Engineer: The target is an F5/8 type C domain-containing protein from an unclassified Cetobacterium, possibly a single domain of it: MKKLLLGLMLFYCAAYAKNEDVINMSASIESSLDISVSTNSIDFGNLRGQSGDLKKPFTVTLEDLQATDATRAKIILPTDTFLENNVKSSGKKTKIEVFVSTDGTGWHQSLKNQISFKNGRAEVPFFAFIPQETLRQINLNEYATGSYSGSFTIRTEYDK

The starting design is a 75-residue minibinder: MPPLSPEDEAAFQRVKAAFKKHGVPMSEMKDSESLREGLKAAMPEDEEYRYALMFRLMSAPGRLDNFLAHLRAAA

This is the structural model for those sequences.
Amino acid sequence: MKKLLLGLMLFYCAAYAKNEDVINMSASIESSLDISVSTNSIDFGNLRGQSGDLKKPFTVTLEDLQATDATRAKIILPTDTFLENNVKSSGKKTKIEVFVSTDGTGWHQSLKNQISFKNGRAEVPFFAFIPQETLRQINLNEYATGSYSGSFTIRTEYDK
Amino acid sequence: MPPLSPEDEAAFQRVKAAFKKHGVPMSEMKDSESLREGLKAAMPEDEEYRYALMFRLMSAPGRLDNFLAHLRAAA
């Protein structure tokens, strides 16, 4: 009895020995890059009777108080942005695609990159467009009447 | 049928190659909706390119219709 108990005590002590342990580490770096817009609402108004591209201006502002002359950012816009009408429509279209670019010429970029900062700030002009082909189709009654609405999200990140 | 501009010719050759590779029927390209569907099927990873192409084609009189006519003629 005593010898068996002593053997169990020694075995039990050895079984609890550790030769390694864990140190957990964490850290964070706050982003100094902020984004804002000149408006949170764009109203295209009544689309019937319009001709040519219908465009509405807005400005995206980036702020980074820690930006240097070498700091670069980009603005990321989603593709496939629509104004939608929820009414049931017999054979008529109910989605109006909205395009976003810095201008209305050539190949448009939905992404603006290599944005530099002046005094910790950058202002980037954009337009939201309903193209003339869509307006032509609206004037030919190819779209359902009623209210159209939608939204899109603008993001920013540092550009390499 | 009017000839494509240099920019639209380059896009046409790229789209034609992608449509042939992925079996998208160019003879069915009749409007903006059919073109959007065809581009998604043939160029699923090229979201920014598809967006820019559709915007360009829809932003000038007759540009979309001419592009579609060239696709159908190449079918």
């Amino acid at each position: 009895m005593k010898k068996l108990l002593l053997g169990l005590m020694l075995f039990y002590c050895a079984a609890y020995a550790k030769n390694e342990d864990v140190i957990n580490m964490s850290a964070s770096i706050e982003s100094s890059l902020d984004i804002s817009v000149s408006t949170n609402s764009i109203d295209f108004g009544n689309l019937r009777g319009q001709s040519g591209d219908l465009k509405k201006p807005f400005t995206v502002t980036l702020e980074d108080l820690q930006a240097t002359d070498a700091t670069r950012a980009k603005i990321i816009l989603p593709t496939d942005t629509f104004l939608e009408n929820n009414v049931k429509s017999s054979g008529k279209k109910t989605k109006i695609e909205v395009f976003v670019s810095t201008d209305g010429t050539g190949w448009h970029q939905s992404l603006k990159n290599q944005i530099s900062f002046k005094n910790g700030r950058a202002e980037v002009p954009f337009f939201a467009f309903i193209p003339q082909e869509t307006l032509r189709q609206i004037n030919l009654n190819e779209y359902a009447t009623g209210s159209y609405s939608g939204s899109f999200t603008i993001r920013t990140e540092y550009d390499k | 049928m009017p000839p494509l501009s240099p920019e639209d010719e380059a896009a046409f050759q790229r789209v034609k190659a992608a449509f042939k590779k992925h079996g998208v029927p160019m003879s069915e390209m009749k409007d903006s909706e059919s073109l959007r569907e065809g581009l998604k099927a043939a160029m699923p990873e090229d979201e920014e390119y598809r967006y820019a192409l559709m915007f360009r084609l829809m932003s000038a009189p007759g540009r979309l219709d001419n592009f579609l006519a060239h696709l159908r003629a190449a079918a």

Where does it sit?

Analyst: Mostly, the binder's helix 3 lies across the target's strand residues F99 and F129 and loop residue W107. The target's T79, D80 and E97 flank this patch, as does a stretch from P131 to E133. None of these binders has been made or assayed, so structures and outcomes alike are predictions.

Engineer: The first round changes the binder by R36H, Y49F and L53K. What happens?

Analyst: It comes out behind the start in the prediction. The binder's R36 originally forms a salt bridge with target E97, while Y49 and L53 rest against target W107. Histidine is mostly uncharged, and lysine replaces a hydrophobic contact with a charged side chain. Either could hurt, but the variant has no reliable placement to inspect.

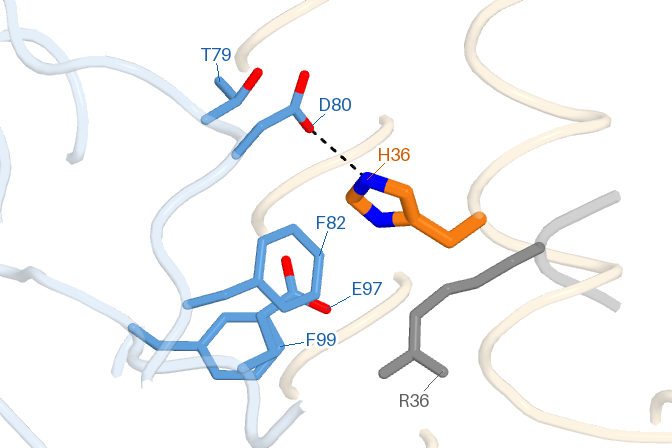
R36H near target D80, F82 and E97, with the old side chain gray, the new one orange and target residues blue. Here and below, any dashes link polar atoms that lie close in one sampled model; the text counts only contacts that most of the models share.

Engineer: What about E7R, R36M and F55Q?

Analyst: This set also falls behind, its position uncertain. It reverses the charge of helix 1's E7 beside target W107, removes the charge pairing with target E97, and puts a polar amide where F55 meets target F99, H108 and F129. Their effects cannot be separated.

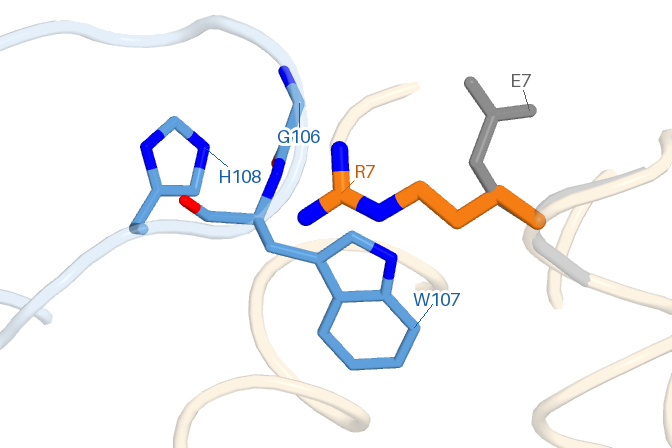
E7R near target G106, W107 and H108, with the variant laid onto the earlier design's pose.

Engineer: And R14E, A52S and F55Q?

Analyst: Behind again, with no dependable binding arrangement. In the starting binder, R14 in helix 1 has no lasting target contact, and A52 touches target W107. Losing the F55 ring from an aromatic patch is a plausible cost, though unproven here.

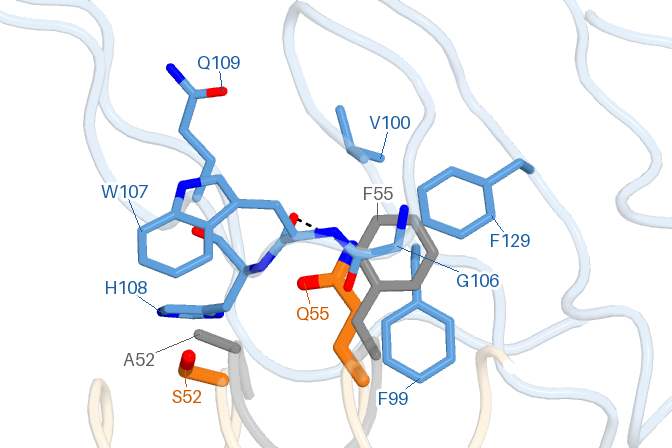
F55Q and A52S near target F99, W107 and F129.

Engineer: How does G62F do?

Analyst: It comes out ahead in the prediction and becomes the best design so far. The binder's loop glycine has no consistent contact, whereas F62 lies against target R136 and makes a backbone hydrogen bond to target E133. An aromatic ring suits arginine's long, flat-ended side chain and probably extends the interface onto this target helix.

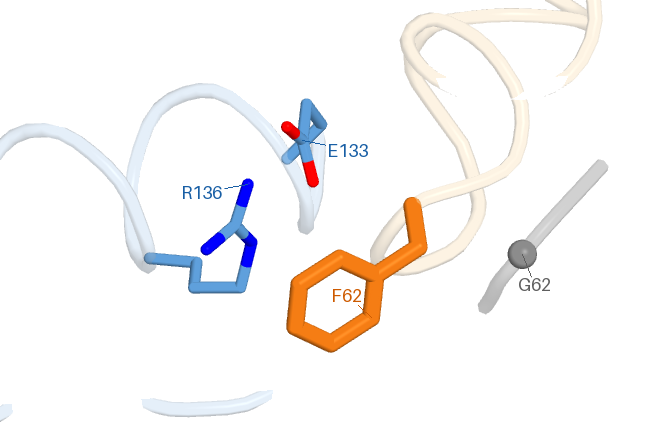
G62F beside target E133 and R136.

Engineer: On that design, what does L53M do?

Analyst: The prediction puts it behind. The binder's contact between L53 and target W107 gives way to an uncertain pose. Methionine is hydrophobic too, so leucine's branched shape may matter.

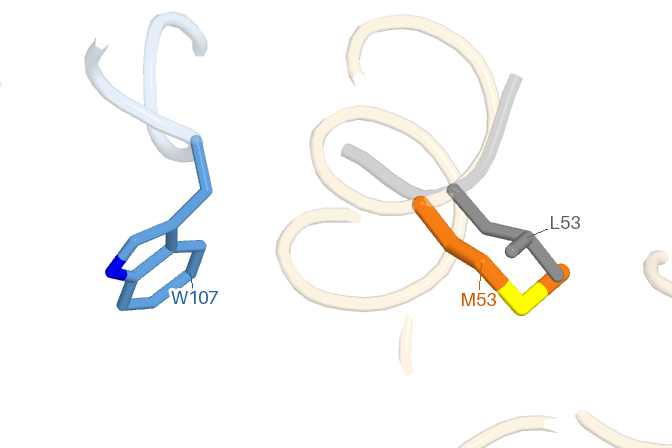
L53M beside target W107.

Engineer: And L53W?

Analyst: That one lands far behind, without a trustworthy placement. A bulky indole may not fit where leucine meets target W107. With lysine, methionine and tryptophan variants all trailing, this binder position seems to want a compact hydrophobic group.

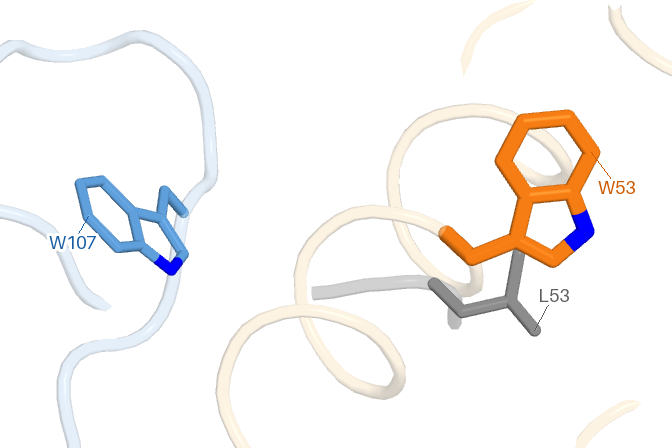
L53W beside target W107.

Engineer: Next come R36K, A52S and R56V.

Analyst: Together they come out ahead, and all are carried forward. In the binder's helix 2, R36 touches target F82 and pairs with E97; K36 gives up F82 but pairs with both D80 and E97. In helix 3, S52 keeps the contact with target W107 and adds a hydrogen bond to the backbone of G106. V56, like the arginine, meets target W107, and also touches G106. Smaller or hydrogen-bonding side chains may suit this loop, but no single substitution can take the credit.

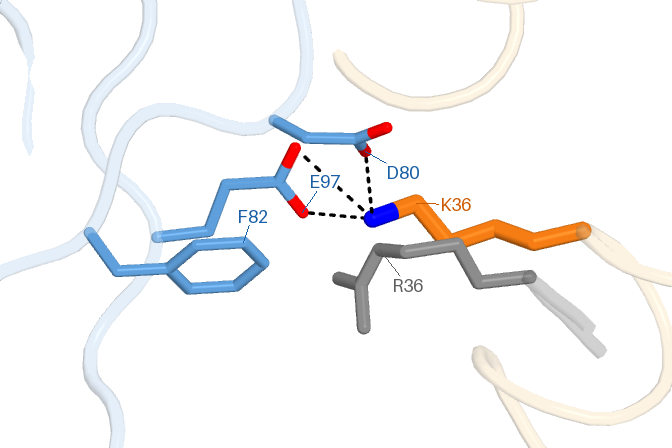
R36K near target D80, F82 and E97.

Engineer: What follows from K36R, Y51R and F55A?

Analyst: The design drops far behind in the prediction. Beforehand, the binder's Y51 covers target T79 and F99 and hydrogen-bonds to the backbone of V100, while F55 meets target F99, S101, G106 and F129. Afterward, no pose is convincing. Removing both rings probably strips the center of the interface, although the lysine paired with target D80 and E97 changes too.

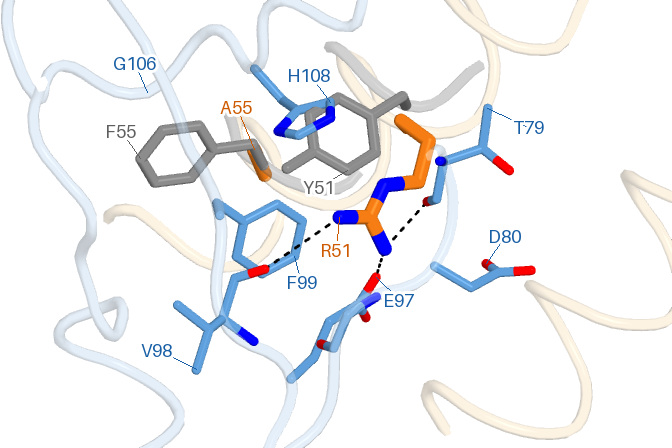
Y51R and F55A near target T79, F99 and G106.

Engineer: What about F55M alone?

Analyst: It comes out about level and is not adopted. The binder's M55 retains the contacts with target F99, S101, G106 and F129 and adds T105. A sizable hydrophobic side chain appears sufficient here, even without a ring.

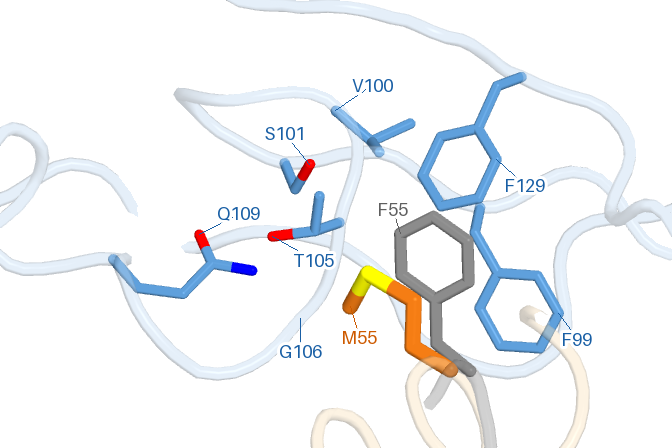
F55M among target F99, S101, T105, G106 and F129.

Engineer: Then E47K, Y51H and F55Q?

Analyst: They leave the design far behind, with its placement unresolved. The binder's E47 normally touches and hydrogen-bonds to target T79, and lysine cannot accept a hydrogen bond as a carboxylate does. The other substitutions make both partners of target F99 smaller and more polar. Any of these could contribute.

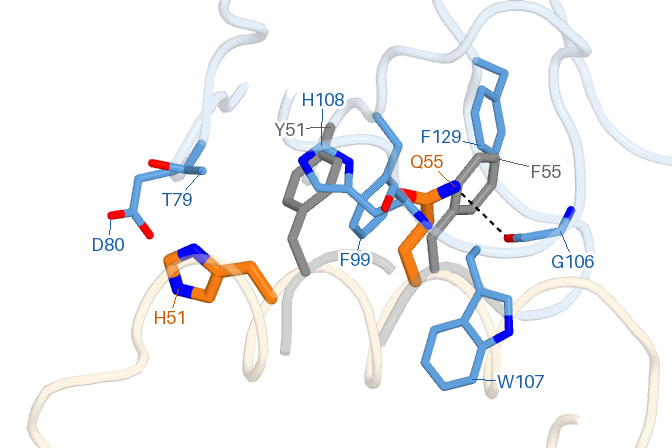
F55Q and Y51H near target T79, F99 and F129.

Engineer: How does E48F fare?

Analyst: Far behind in the prediction. In the best design so far, E48 in helix 3 lies against target Q109 and forms a salt bridge with K112. Phenylalanine cannot pair with that charge, and the variant has no reliable pose, suggesting that this polar edge favors an acid.

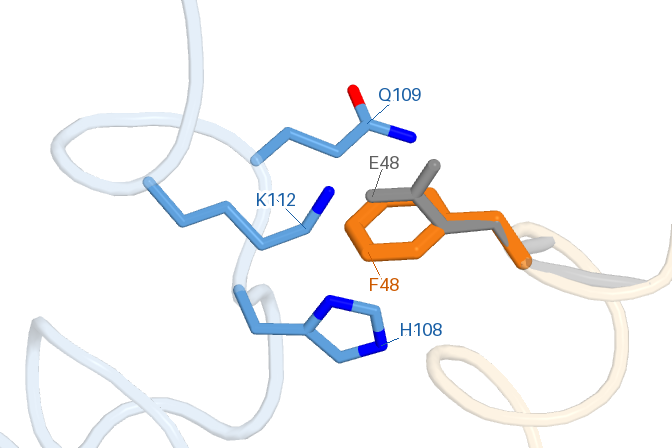
E48F near target Q109 and K112, with the variant laid onto the earlier design's pose.

Engineer: Now S32A, M54R and F55M.

Analyst: This combination comes out ahead and is the new best design so far. The binder's R54 keeps methionine's contact with target F99 and adds a salt bridge to E97, which K36 relinquishes. Arginine can offer a hydrocarbon stem to the ring and a charged tip to the acid. M55 keeps phenylalanine's partners, and position 32 in helix 2 has no stable target contact either way. Since F55M alone is level, M54R is the likeliest contributor, though this round does not isolate it.

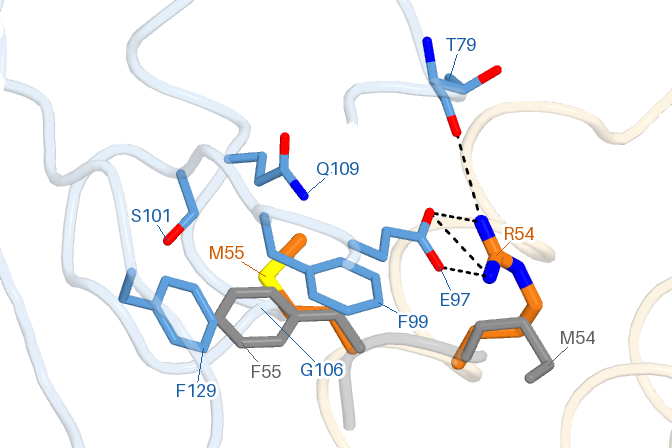
F55M and M54R near target E97, F99 and F129.

Engineer: What does K36R do by itself?

Analyst: The prediction hardly moves, so lysine stays. The binder's K36 pairs with target D80, while R36 only grazes D80 and F82. Binder K40 and R54 pick up salt bridges to that aspartate, which may compensate.

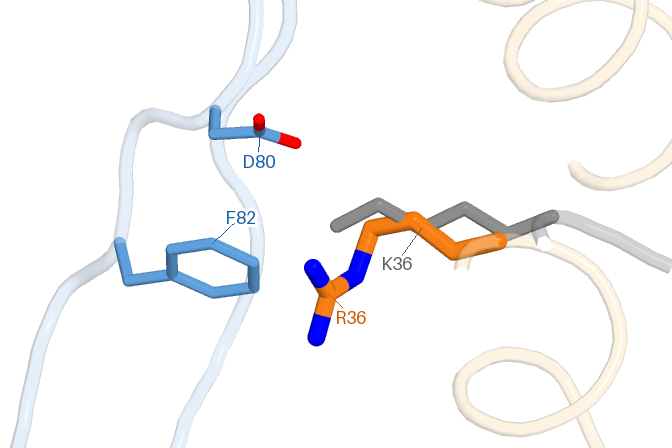
K36R near target D80 and F82.

Engineer: And L35F?

Analyst: It moves ahead in the prediction and is kept. Neither side chain at this helix 2 position makes a persistent target contact, so the contacts do not explain the gain. Better packing within the binder is only a possibility.

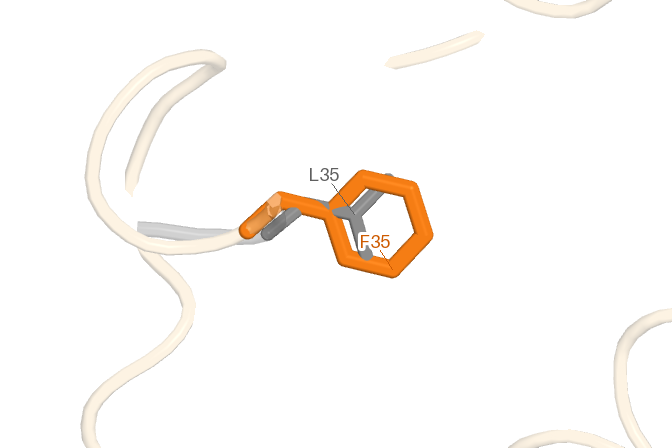
L35F, with no target residue close enough to draw.

Engineer: What happens with R54A?

Analyst: It comes out far behind. The binder's A54 still touches target F99 but loses the salt bridge to E97, and binder S52 loses a hydrogen bond it has by now formed with target Q109. K36 pairs with target E97 again without rescuing the design. This suggests that a long, positive side chain is especially valuable at binder position 54.

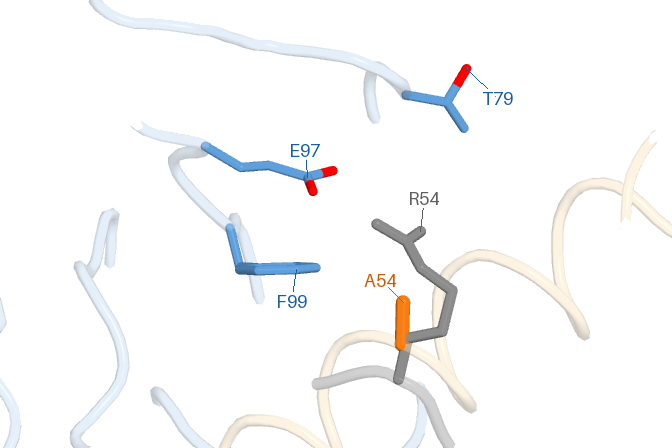
R54A near target T79, E97 and F99.

Engineer: What about P3K?

Analyst: It is roughly even with the best design so far and is left out. Neither proline nor lysine in the binder's opening loop steadily engages the target.

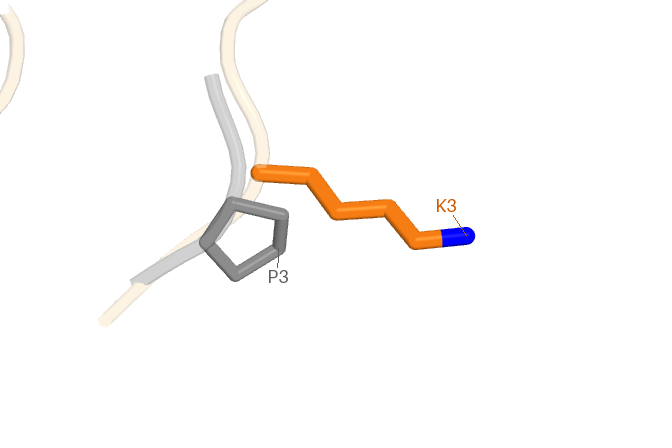
P3K, with no target residue close enough to draw.

Engineer: How do K36R, Y51Q and P61E do together?

Analyst: The prediction places them behind. The binder's Q51 keeps target T79 but loses F99 and the hydrogen bond to V100. R36 retains the pairing with target D80 and adds F82, while loop residue E61 keeps Q132 and adds R136. Elsewhere, binder K40 gains a salt bridge to target D80, S59 a hydrogen bond to target D53, and M58 a contact with target F99. However, binder S52 loses its bond to target Q109, and M58 its packing against target E133. Given that K36R alone is level, losing tyrosine is the leading suspect, but P61E is not excluded.

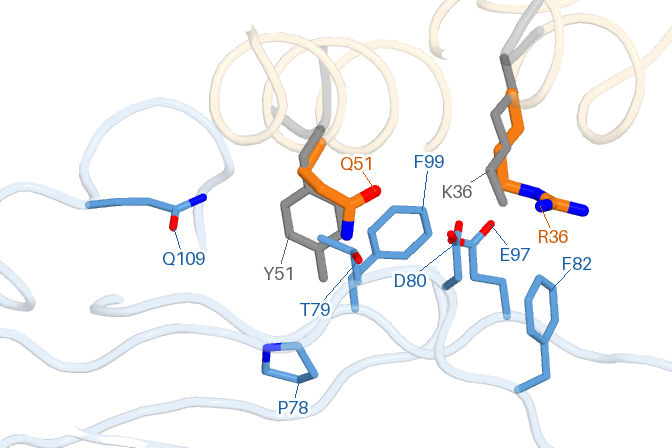
Y51Q and K36R near target T79, D80, F82 and F99.

Engineer: And M43F?

Analyst: It is neither ahead nor behind to any real degree, so methionine stays. This binder loop position has no sustained target contact with either side chain.

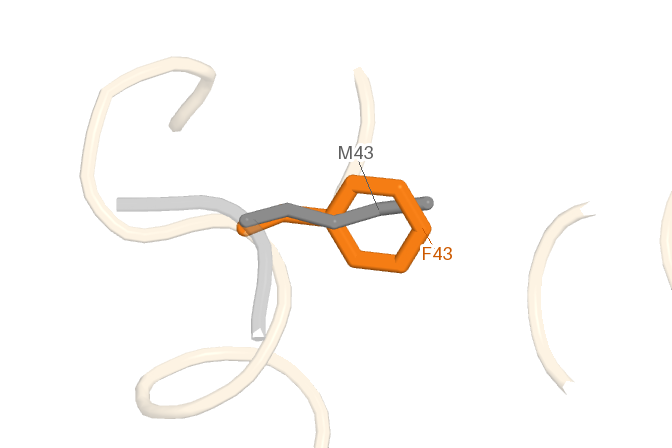
M43F, with no target residue close enough to draw.

Engineer: What of R54M, V56H and F62G?

Analyst: That variant comes out far behind in the prediction. The binder's M54 keeps target F99 but cedes E97 to K36. G62 loses target R136 and the backbone hydrogen bond, only brushing E133. H56 stays against target W107 and adds a hydrogen bond to it. The losses at 54 and 62 agree with the single substitutions there, while histidine's own effect is unknown.

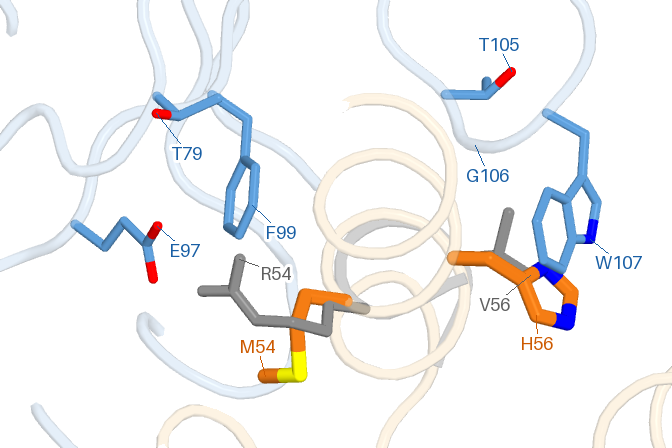
V56H and R54M near target E97, F99 and W107.

Engineer: Which design is best overall?

Analyst: The one carrying S32A, L35F, R36K, A52S, M54R, F55M, R56V and G62F. It comes out far ahead of the start, with a confidently predicted interface: MPPLSPEDEAAFQRVKAAFKKHGVPMSEMKDAESFKEGLKAAMPEDEEYRYSLRMVLMSAPFRLDNFLAHLRAAA

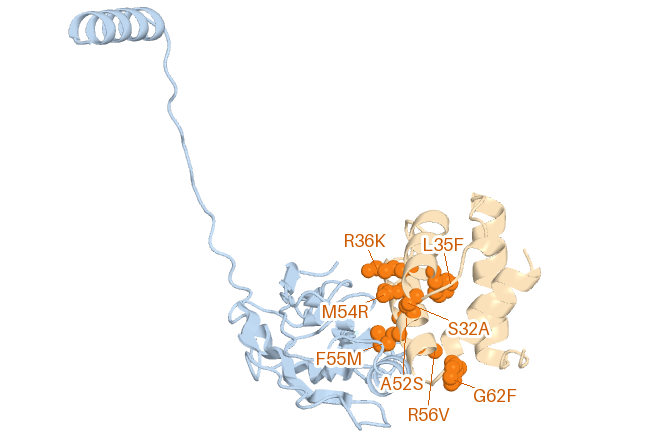
The final complex, with the target pale blue, the binder pale orange and side chains that differ from the start as orange spheres.

Engineer: So what does this target want from a binder?

Analyst: The predictions favor a helix covering the target's aromatic residues. Binder Y51 and a sizable hydrophobic residue at 55, phenylalanine or methionine, cover target F99. Binder Y49, S52, L53 and V56 surround target W107, with leucine preferred at 53, though the others are not tested singly.

Around that center, they favor complementary charges: binder R54 for target E97, E48 for target K112, and lysine or arginine at 36 near target D80. An aromatic residue at binder position 62 reaches target R136, and F35 is favored for reasons the contacts do not reveal.

They argue against bulk at binder position 53 and against removing the charge at 48 or 54. Polar replacements at 51, and polar or tiny ones at 55, also look unfavorable, though that evidence comes only from combined substitutions.